Nanobody substitutions against an SRPBCC family protein

The starting design is a 121-residue nanobody (VHH) modelled against an SRPBCC family protein from Actinomycetota, possibly one domain of it. All structures and outcomes here are computed predictions, and none comes from an assay.

Target: MRNVQQRSINASADRLGALLDRVSTADDRLWPTPSWPPLVLDAGLTPGSRGGHGPIRYSVAEYEPGRRLRFSFDPELGLDGHHELVITAEGSDRSRLTHTIIGTTRGRMKILWPLLIRWLHEALMQDLFDNAERAATGRLSRRPARWSVWVRLLRRVRSARRRAPEAAFNGAALRAQPASGSAEPDDVSSRAEPRSLC

Starting design: EVQLVESGGGLVQPGGSLRLSCAASGRTFGGLSMGWFRQAPGKGRELVASIFFIIGITYYPDSVEGRFTISRDNAKRMVYLQMNSLRAEDTAVYYCAALRVSGGGPFDPYWGQGTQVTVSS

Backbone model:
Amino acid sequence: MRNVQQRSINASADRLGALLDRVSTADDRLWPTPSWPPLVLDAGLTPGSRGGHGPIRYSVAEYEPGRRLRFSFDPELGLDGHHELVITAEGSDRSRLTHTIIGTTRGRMKILWPLLIRWLHEALMQDLFDNAERAATGRLSRRPARWSVWVRLLRRVRSARRRAPEAAFNGAALRAQPASGSAEPDDVSSRAEPRSLC
Amino acid sequence: EVQLVESGGGLVQPGGSLRLSCAASGRTFGGLSMGWFRQAPGKGRELVASIFFIIGITYYPDSVEGRFTISRDNAKRMVYLQMNSLRAEDTAVYYCAALRVSGGGPFDPYWGQGTQVTVSS
């Protein structure tokens, strides 16, 4: 399977790269907490560092500062493969942030991915891209990503289960709000916009 | 005990149509989502249609988009797969799958037993 989520942002590749390099730190401005489980890694962005977000476990496979961060999924997840964030320049003041999953599903993941995890993943990625745009440009040129009613329900069910919540999350400095605010639609909303789920 | 029972498979000529049915029994019908998967000989199971119950959003891969339609009937506790313009490549065992939330428990995936669809001249 292959899943690609991406957004072009009116900021330089160096600007997005600075944000990428702070992922999983106290200054992480990308990972969309507290609405989503924080990205926690036991040795930062160093290859071999282990962690993940919520029940999704993985380790750092490759890290190219300012440009690329690749994770390998833990075998027990039932998804054999990797996911990565890549920054591509589209000009001096414009760049694209791309998240790619490549792998093969096994066992329960054969049902969980297409019926559940894919949609949660795509919603998380839209919130991450909103954070990237806000952090890199000081504003959001489109409406904040809106979770479908379905995604909102799934998140409430997961939260209510209370599976060993962490007392201190790395992303606590981010002010991410679970409730969507009102805002105007974005011109590029069709590429990865989860709005069609409603 | 949730049981998923598929029906409506059979032999059909190329260009023909079939409607598969998936009946949910035992526990409460409805959950997070349901989907149809197929498995051709020597291949893994692949998704061909999915539906998210609360909001009714559907998804289809490119190989069947425009030809297959998933739908539901809550009163009858059924999910359907309408298959049109069938091709030899659609020959497979078709499985219904569901994803449910058991009270306080994890998300629970369930498979049906499958129904054979054969597209042949």

Numbering is sequential along each chain, not by an antibody scheme. The binder sits across the target's helical stretch from Arg108 to Trp119. Its CDR3 covers target Ile111, Leu112, Leu115 and Leu116, while framework Phe37 and Leu47 meet target Pro114. CDR1 and CDR2 reach a second patch around target Trp150, and CDR2 also lies against target Arg118 and Trp119. Each candidate is made from the baseline, the best design so far, and compared with it.

1. Problem: Is p.Met34Val/p.Leu99Ala, in CDR1 and CDR3, predicted to strengthen or weaken binding? Solution: To weaken it, so the baseline stays. Binder Met34 only grazes target Leu115, whereas Leu99 nestles against target Leu112, Leu115 and Leu116. The candidate cannot be placed reliably. Alanine may be too short to cover those leucines, though either substitution could be responsible.

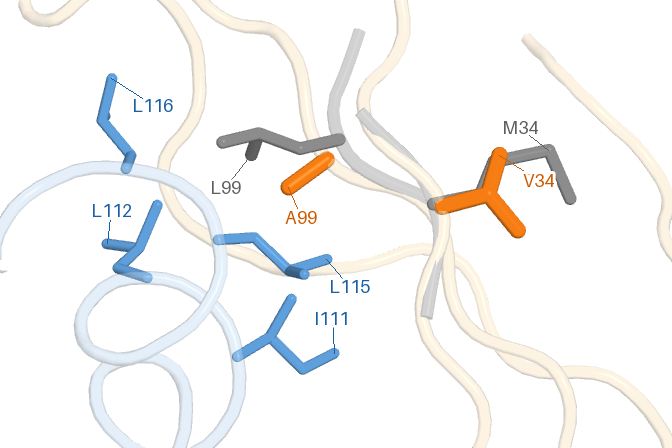
The p.Met34Val/p.Leu99Ala variant on the earlier pose near target Leu112, Leu115 and Leu116, with old side chains gray, new ones orange and target residues blue. These views use one predicted model apiece and draw its polar contacts as dashes; the discussion ignores those that don't recur across predictions.

2. Problem: What predicted consequence does p.Ala97Ile/p.Gly105Glu, both in CDR3, have for binding? Solution: Binding becomes weaker, and both are dropped. Binder Ala97 rests against target Ile111, and the Gly105 backbone hydrogen-bonds to target Arg161. No dependable placement emerges. Isoleucine might crowd Ile111, or glutamate might restrict a turn that glycine allows.

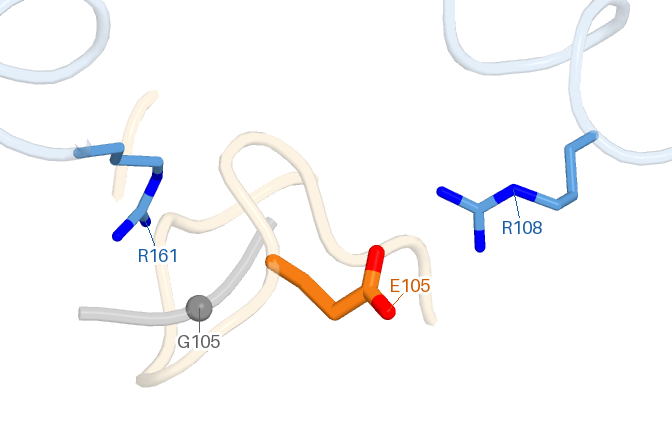
The p.Gly105Glu substitution on the earlier pose, with target Arg108 and Arg161.

3. Problem: State whether p.Ser33Gly, in CDR1, is predicted to be favourable or unfavourable for binding. Solution: Unfavourable, so serine stays. Binder Ser33 hydrogen-bonds to the backbone of target Leu115, and with glycine the binder's position becomes uncertain. The hydroxyl plausibly helps anchor this version of the design.

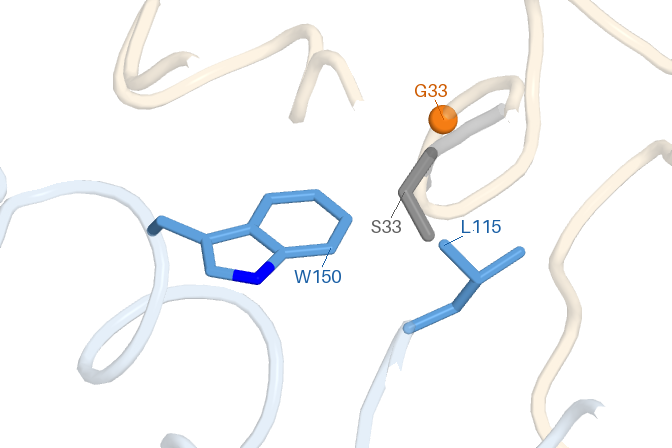
The p.Ser33Gly substitution on the earlier pose, with target Leu115 and Trp150.

4. Problem: True or false: p.Leu99Val/p.Pro109Ile, both in CDR3, makes a weaker predicted binder. Solution: False, it makes a stronger one and becomes the baseline. Binder Val99 keeps target Leu112 and Leu115 but releases Leu116. Ile109 retains proline's contacts with target Arg108 and Ile111 and adds Leu112. As the binder resettles, its Leu32 and Phe52 pick up target Leu116, while Phe52 leaves target Trp150 and Phe107 leaves target Val157. The branched pair may fit the hydrophobic helix better, but neither can be credited alone.

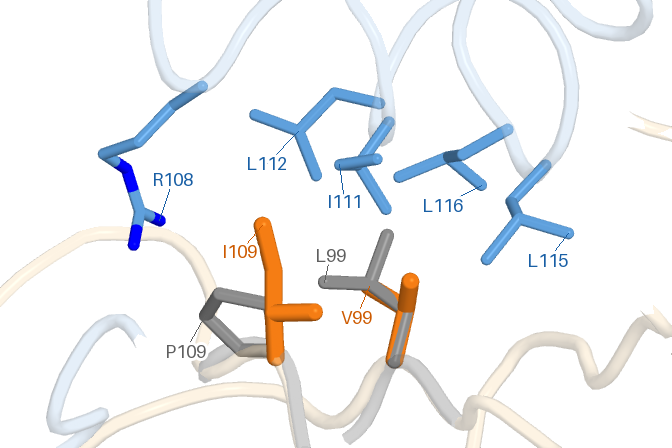
The p.Leu99Val/p.Pro109Ile substitutions with target Ile111, Leu112 and Leu115, the old binder overlaid on the new pose.

5. Problem: Where does p.Gly35Phe/p.Ile109His, in CDR1 and CDR3, stand relative to the baseline in predicted binding? Solution: Far behind, and it is discarded. Binder Gly35 lies just within reach of target Leu115, and Ile109 contacts target Arg108, Ile111 and Leu112. The candidate finds no convincing arrangement. Phenylalanine may lack room, and polar histidine may suit that largely oily surface poorly.

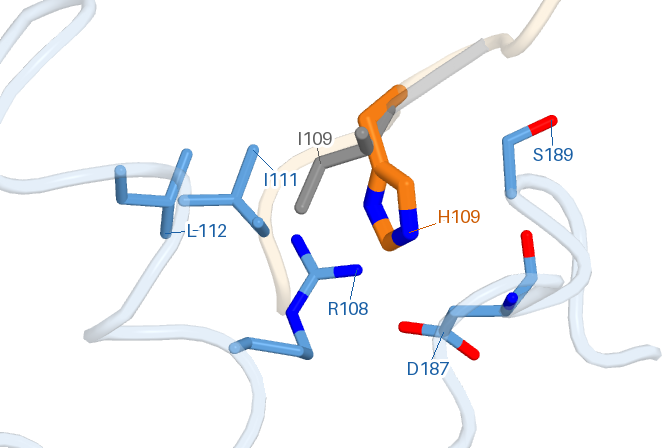
The p.Ile109His substitution on the earlier pose, with target Arg108, Ile111 and Leu112.

6. Problem: Is p.Ile54Ala/p.Ile57Ser, both in CDR2, predicted to strengthen or weaken binding? Solution: To strengthen it, and both carry forward. Binder Ile54 has no consistent partner in the baseline, but Ala54 sits against target Trp150. Ser57 keeps isoleucine's contact with target Trp119, and the repositioned binder brings its Phe107 to target Leu154. Smaller side chains may let CDR2 settle between the bulky tryptophans.

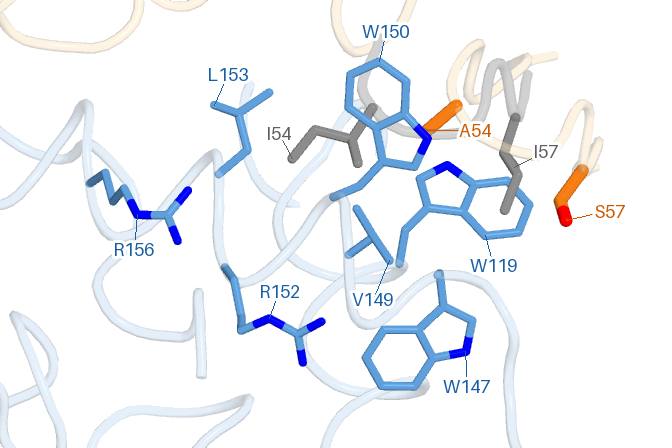
The p.Ile54Ala/p.Ile57Ser substitutions with target Trp119, Trp150 and Leu153.

7. Problem: What predicted consequence does p.Phe53Val, in CDR2, have for binding? Solution: Binding becomes stronger, giving a new baseline. Neither side chain contacts the target consistently, so the effect is probably indirect. The binder moves: its Ser50 gains a hydrogen bond to the target Pro114 backbone and its Val101 reaches target Leu116, while Leu32 loses target Leu116 and Phe107 loses target Leu154.

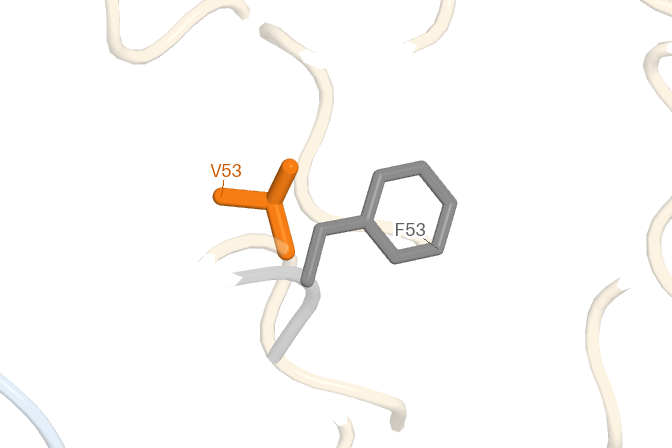
The p.Phe53Val substitution, the old binder overlaid on the new pose, with no target residue near enough to draw.

8. Problem: State whether p.Val99Asp/p.Ile109Phe, both in CDR3, is predicted to be favourable or unfavourable. Solution: Strongly unfavourable, so the baseline holds. Binder Val99 contacts target Leu112 and Leu115, and Ile109 contacts target Arg108, Ile111 and Leu112. The candidate yields no trustworthy complex. Burying aspartate's charge among leucines is likely costly, and the phenyl ring may also fit badly.

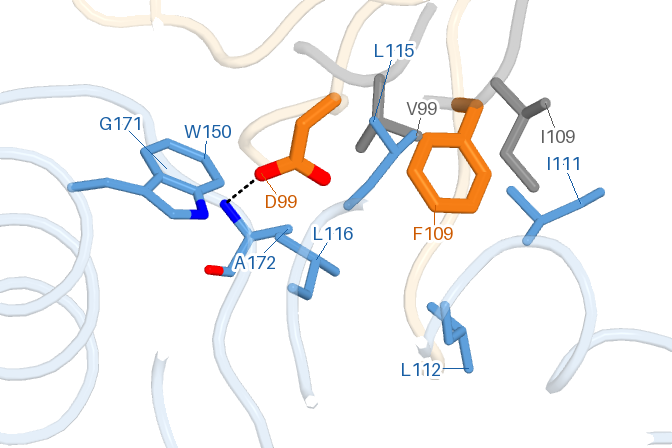
The p.Val99Asp/p.Ile109Phe substitutions with target Ile111, Leu112, Leu115 and Leu116.

9. Problem: True or false: p.Phe107Ile, in CDR3, makes a weaker predicted binder. Solution: True, and phenylalanine stays. Both residues contact target Leu116 and hydrogen-bond through their backbone to target Arg108, so local contacts do not explain the decline. The binder does move, losing the bond from its Ser50 to target Pro114, which may contribute.

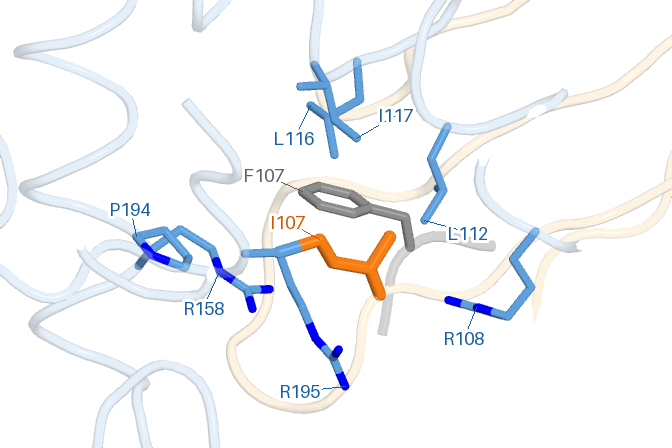
The p.Phe107Ile substitution with target Arg108, Leu112 and Leu116.

10. Problem: Where does p.Ser33Gly/p.Pro106Glu/p.Phe107Ile/p.Asp108Glu, in CDR1 and CDR3, stand relative to the baseline in predicted binding? Solution: Ahead, and all four carry forward. In the adjusted pose, binder Ile107 adds target Leu112 to Leu116 but lacks the backbone bond to target Arg108. Gly33 gives up serine's hydrogen bond and only brushes target Leu115. Binder Pro106 lies against target Arg175 and Asp108 hydrogen-bonds to target Gln177; their glutamate replacements merely skim Arg175, with Glu106 also near target Ala179. Charge attraction might help, but the contacts do not clearly explain the gain. Gly33 and Ile107 each lowered predicted binding alone in earlier baselines, so context appears to matter.

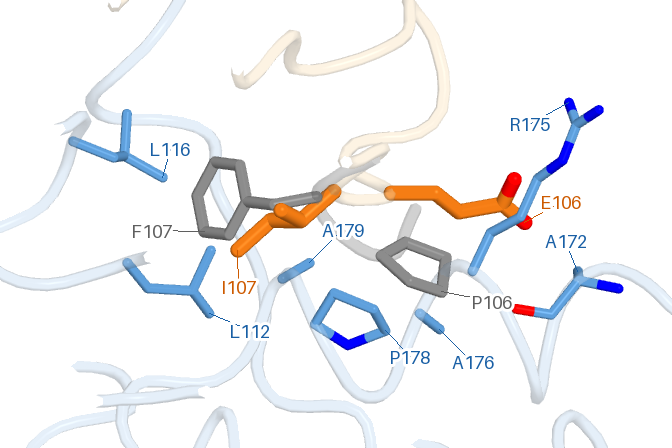
The p.Pro106Glu/p.Phe107Ile substitutions with target Leu112, Leu116 and Arg175, the old binder overlaid on the new pose.

11. Problem: Is p.Gly30Leu/p.Gly33Ser/p.Tyr59Ile/p.Gly105Leu, spanning all three CDRs, predicted to strengthen or weaken binding? Solution: To weaken it, and none is kept. The binder shifts, Ser33 regains its bond to the target Leu115 backbone, and Ile59 adds target Pro114 and Trp119 to tyrosine's partner, Arg118. However, binder Leu30 and Leu105 lose the glycines' faint contacts with target Trp150 and Val157, respectively. Reduced loop flexibility may outweigh the added contacts.

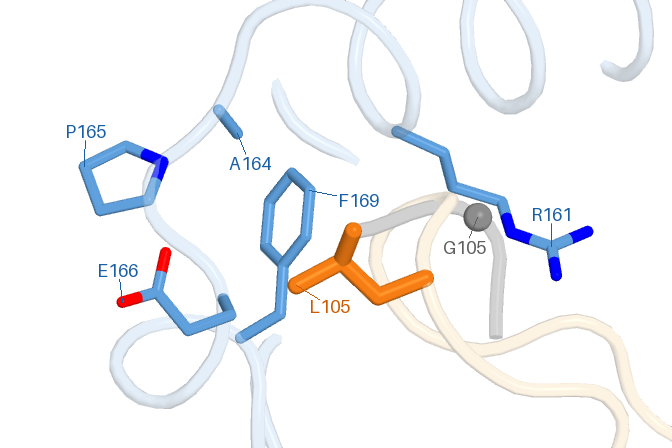
The p.Gly105Leu substitution with target Arg161, Pro165 and Phe169, the old binder overlaid on the new pose.

12. Problem: What predicted consequence does p.Gly33Leu, in CDR1, have for binding? Solution: Binding becomes weaker, so glycine stays. Where binder Gly33 hardly reaches target Leu115, leucine presses against Leu115, Leu116 and Trp119, and the binder moves. Its bulk may wedge the partners out of a better fit.

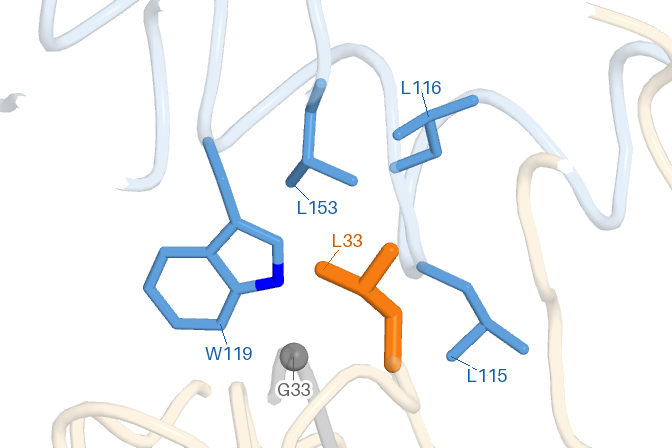
The p.Gly33Leu substitution with target Leu115, Leu116 and Trp119.

13. Problem: State whether p.Ile55Thr/p.Val101Leu, in CDR2 and CDR3, is predicted to be favourable or unfavourable. Solution: Unfavourable, and both are dropped. Binder position 55 trades a glancing contact with target Ser148 for one with Trp119. Binder Val101 bridges target Leu116 and Leu154, whereas leucine keeps only Leu154. Losing that bridge may matter, even though the displaced binder's Leu32 gains target Leu116 and Trp150.

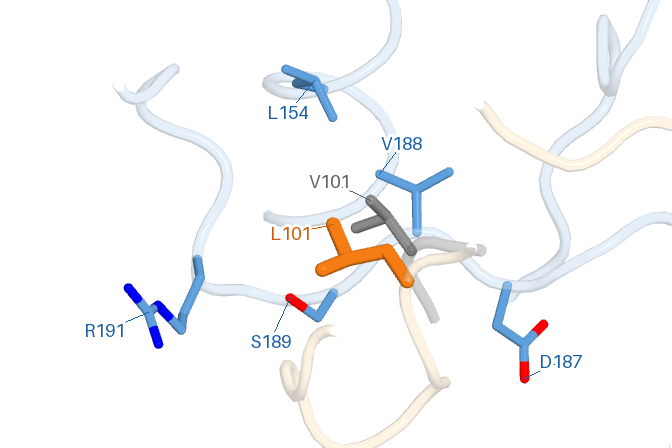
The p.Val101Leu substitution near target Leu154, the old binder overlaid on the new pose.

14. Problem: True or false: p.Phe29Asp/p.Gly31Ile, both in CDR1, makes a weaker predicted binder. Solution: False; binding barely shifts, and the baseline stays. Binder position 29 has no regular partner either way, and Ile31 loses glycine's marginal contact with target Trp150. With the binder reseated, its Leu32 meets target Leu116 and its Ile107 backbone bonds to target Arg108. The substituted positions seem peripheral, which could explain their tolerance.

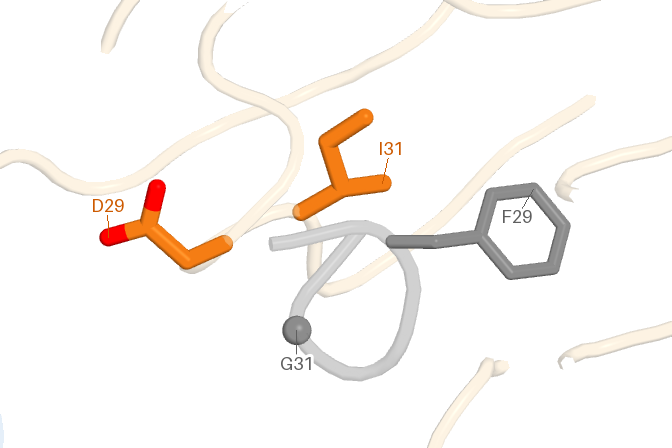
The p.Phe29Asp/p.Gly31Ile substitutions, the old binder overlaid on the new pose, with no target residue near enough to draw.

15. Problem: Where does p.Ile51Pro, in CDR2, stand relative to the baseline in predicted binding? Solution: Far behind, so isoleucine stays. Binder Ile51 only skims target Trp119. In the altered pose, the Pro51 backbone hydrogen-bonds to Trp119 and the Ile107 backbone to target Arg108, but binder Ser57 loses Trp119. Proline, rigid and lacking an amide hydrogen, probably distorts the strand supporting CDR2.

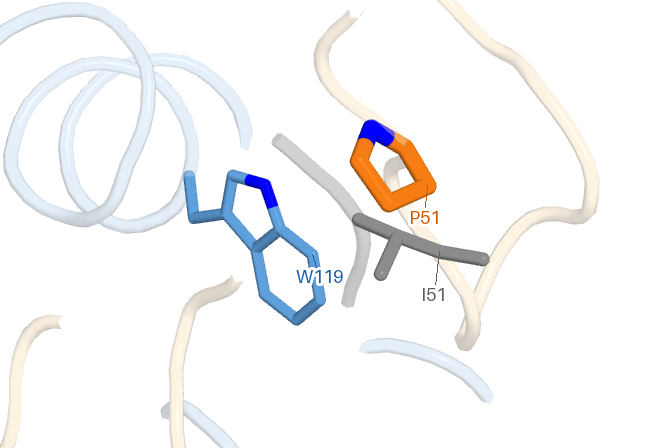
The p.Ile51Pro substitution with target Trp119.

16. Problem: Is p.Phe52Ile/p.Tyr59Asn/p.Val99Met/p.Ile109Val, in CDR2 and CDR3, predicted to strengthen or weaken binding? Solution: To weaken it greatly, and none is kept. In the baseline, binder Phe52 contacts target Trp119 and Val151, Tyr59 contacts target Arg118, Val99 covers target Leu112, Leu115 and Leu116, and Ile109 meets target Ile111 and Leu112. The candidate has no credible placement. Removing both rings while reshaping the CDR3 pair probably disturbs too much at once.

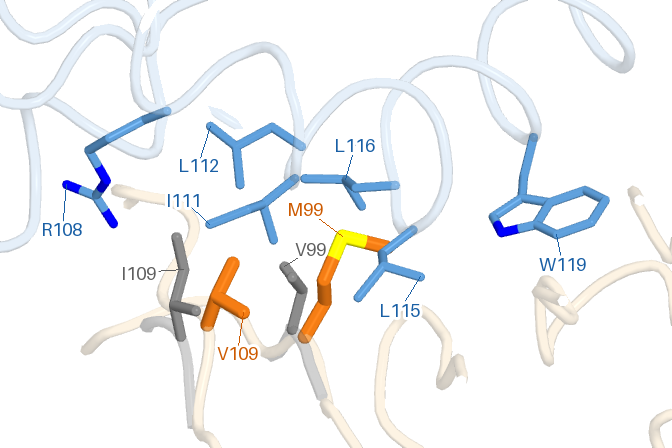
The p.Val99Met/p.Ile109Val substitutions on the earlier pose, with target Ile111, Leu112, Leu115 and Leu116.

17. Problem: What predicted consequence does p.Thr28Asp, in CDR1, have for binding? Solution: Essentially none, so threonine stays. Binder position 28 swaps contact with target Trp150 for a salt bridge to target Arg156. As the binder moves, its Val101 also engages Arg156 and Phe52 reaches target Leu153, but Ala54 loses Trp150. Gains and losses may cancel.

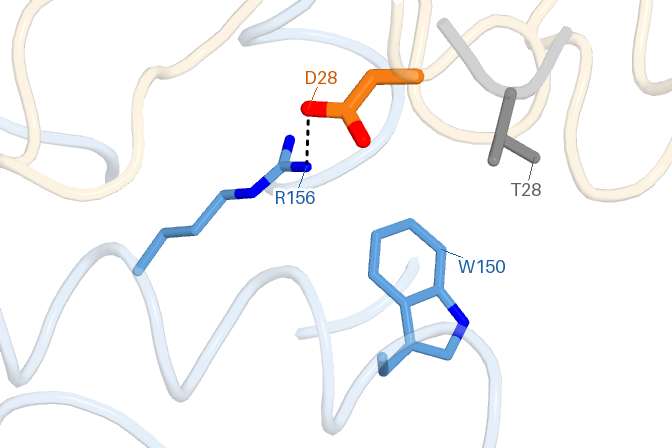
The p.Thr28Asp substitution with target Trp150 and Arg156.

The best design overall is candidate 10, which inherits the substitutions of candidates 4, 6 and 7. Its predicted binding is far better than the starting design's, although the modelled interface carries only moderate confidence.

Final design: EVQLVESGGGLVQPGGSLRLSCAASGRTFGGLGMGWFRQAPGKGRELVASIFVAIGSTYYPDSVEGRFTISRDNAKRMVYLQMNSLRAEDTAVYYCAAVRVSGGGEIEIYWGQGTQVTVSS

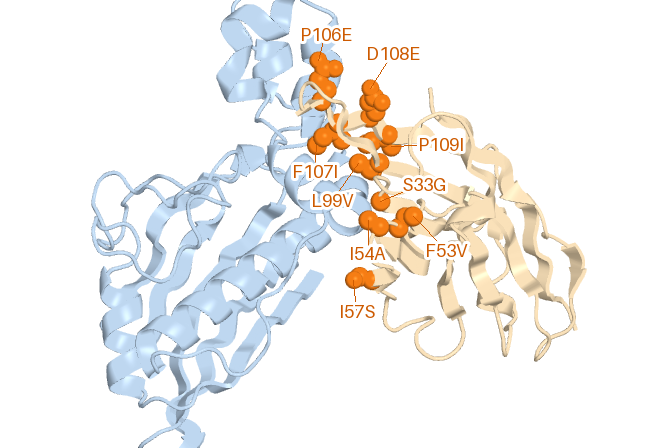
The final complex, with the target pale blue, the binder pale orange and side chains differing from the start as orange spheres.

The predictions favour branched hydrophobic side chains against target Ile111, Leu112, Leu115 and Leu116. Binder Val99, Val101, Ile107 and Ile109 supply them, backed by framework Phe37 and Trp111, with Val101 also reaching target Leu154. At target Pro114, binder Leu47 provides hydrophobic contact and Ser50 a hydrogen bond to the target backbone.

Around target Arg118, Trp119, Trp150 and Val151, the favoured design combines aromatic Phe52 and Tyr59 with small Ala54, Ser57 and Thr28. Valine is preferred to phenylalanine at binder position 53, apparently indirectly. Glycine at 33 and isoleucine at 107 are favoured only in the combination that includes glutamates at 106 and 108.

The clearest things to avoid in the binder are proline at 51 and leucine at 33. Combined substitutions also caution, less conclusively, against alanine or charge at 99, rings like histidine or phenylalanine at 109, bulk at 35 and replacing Gly105. Extra contacts alone do not ensure better predicted binding.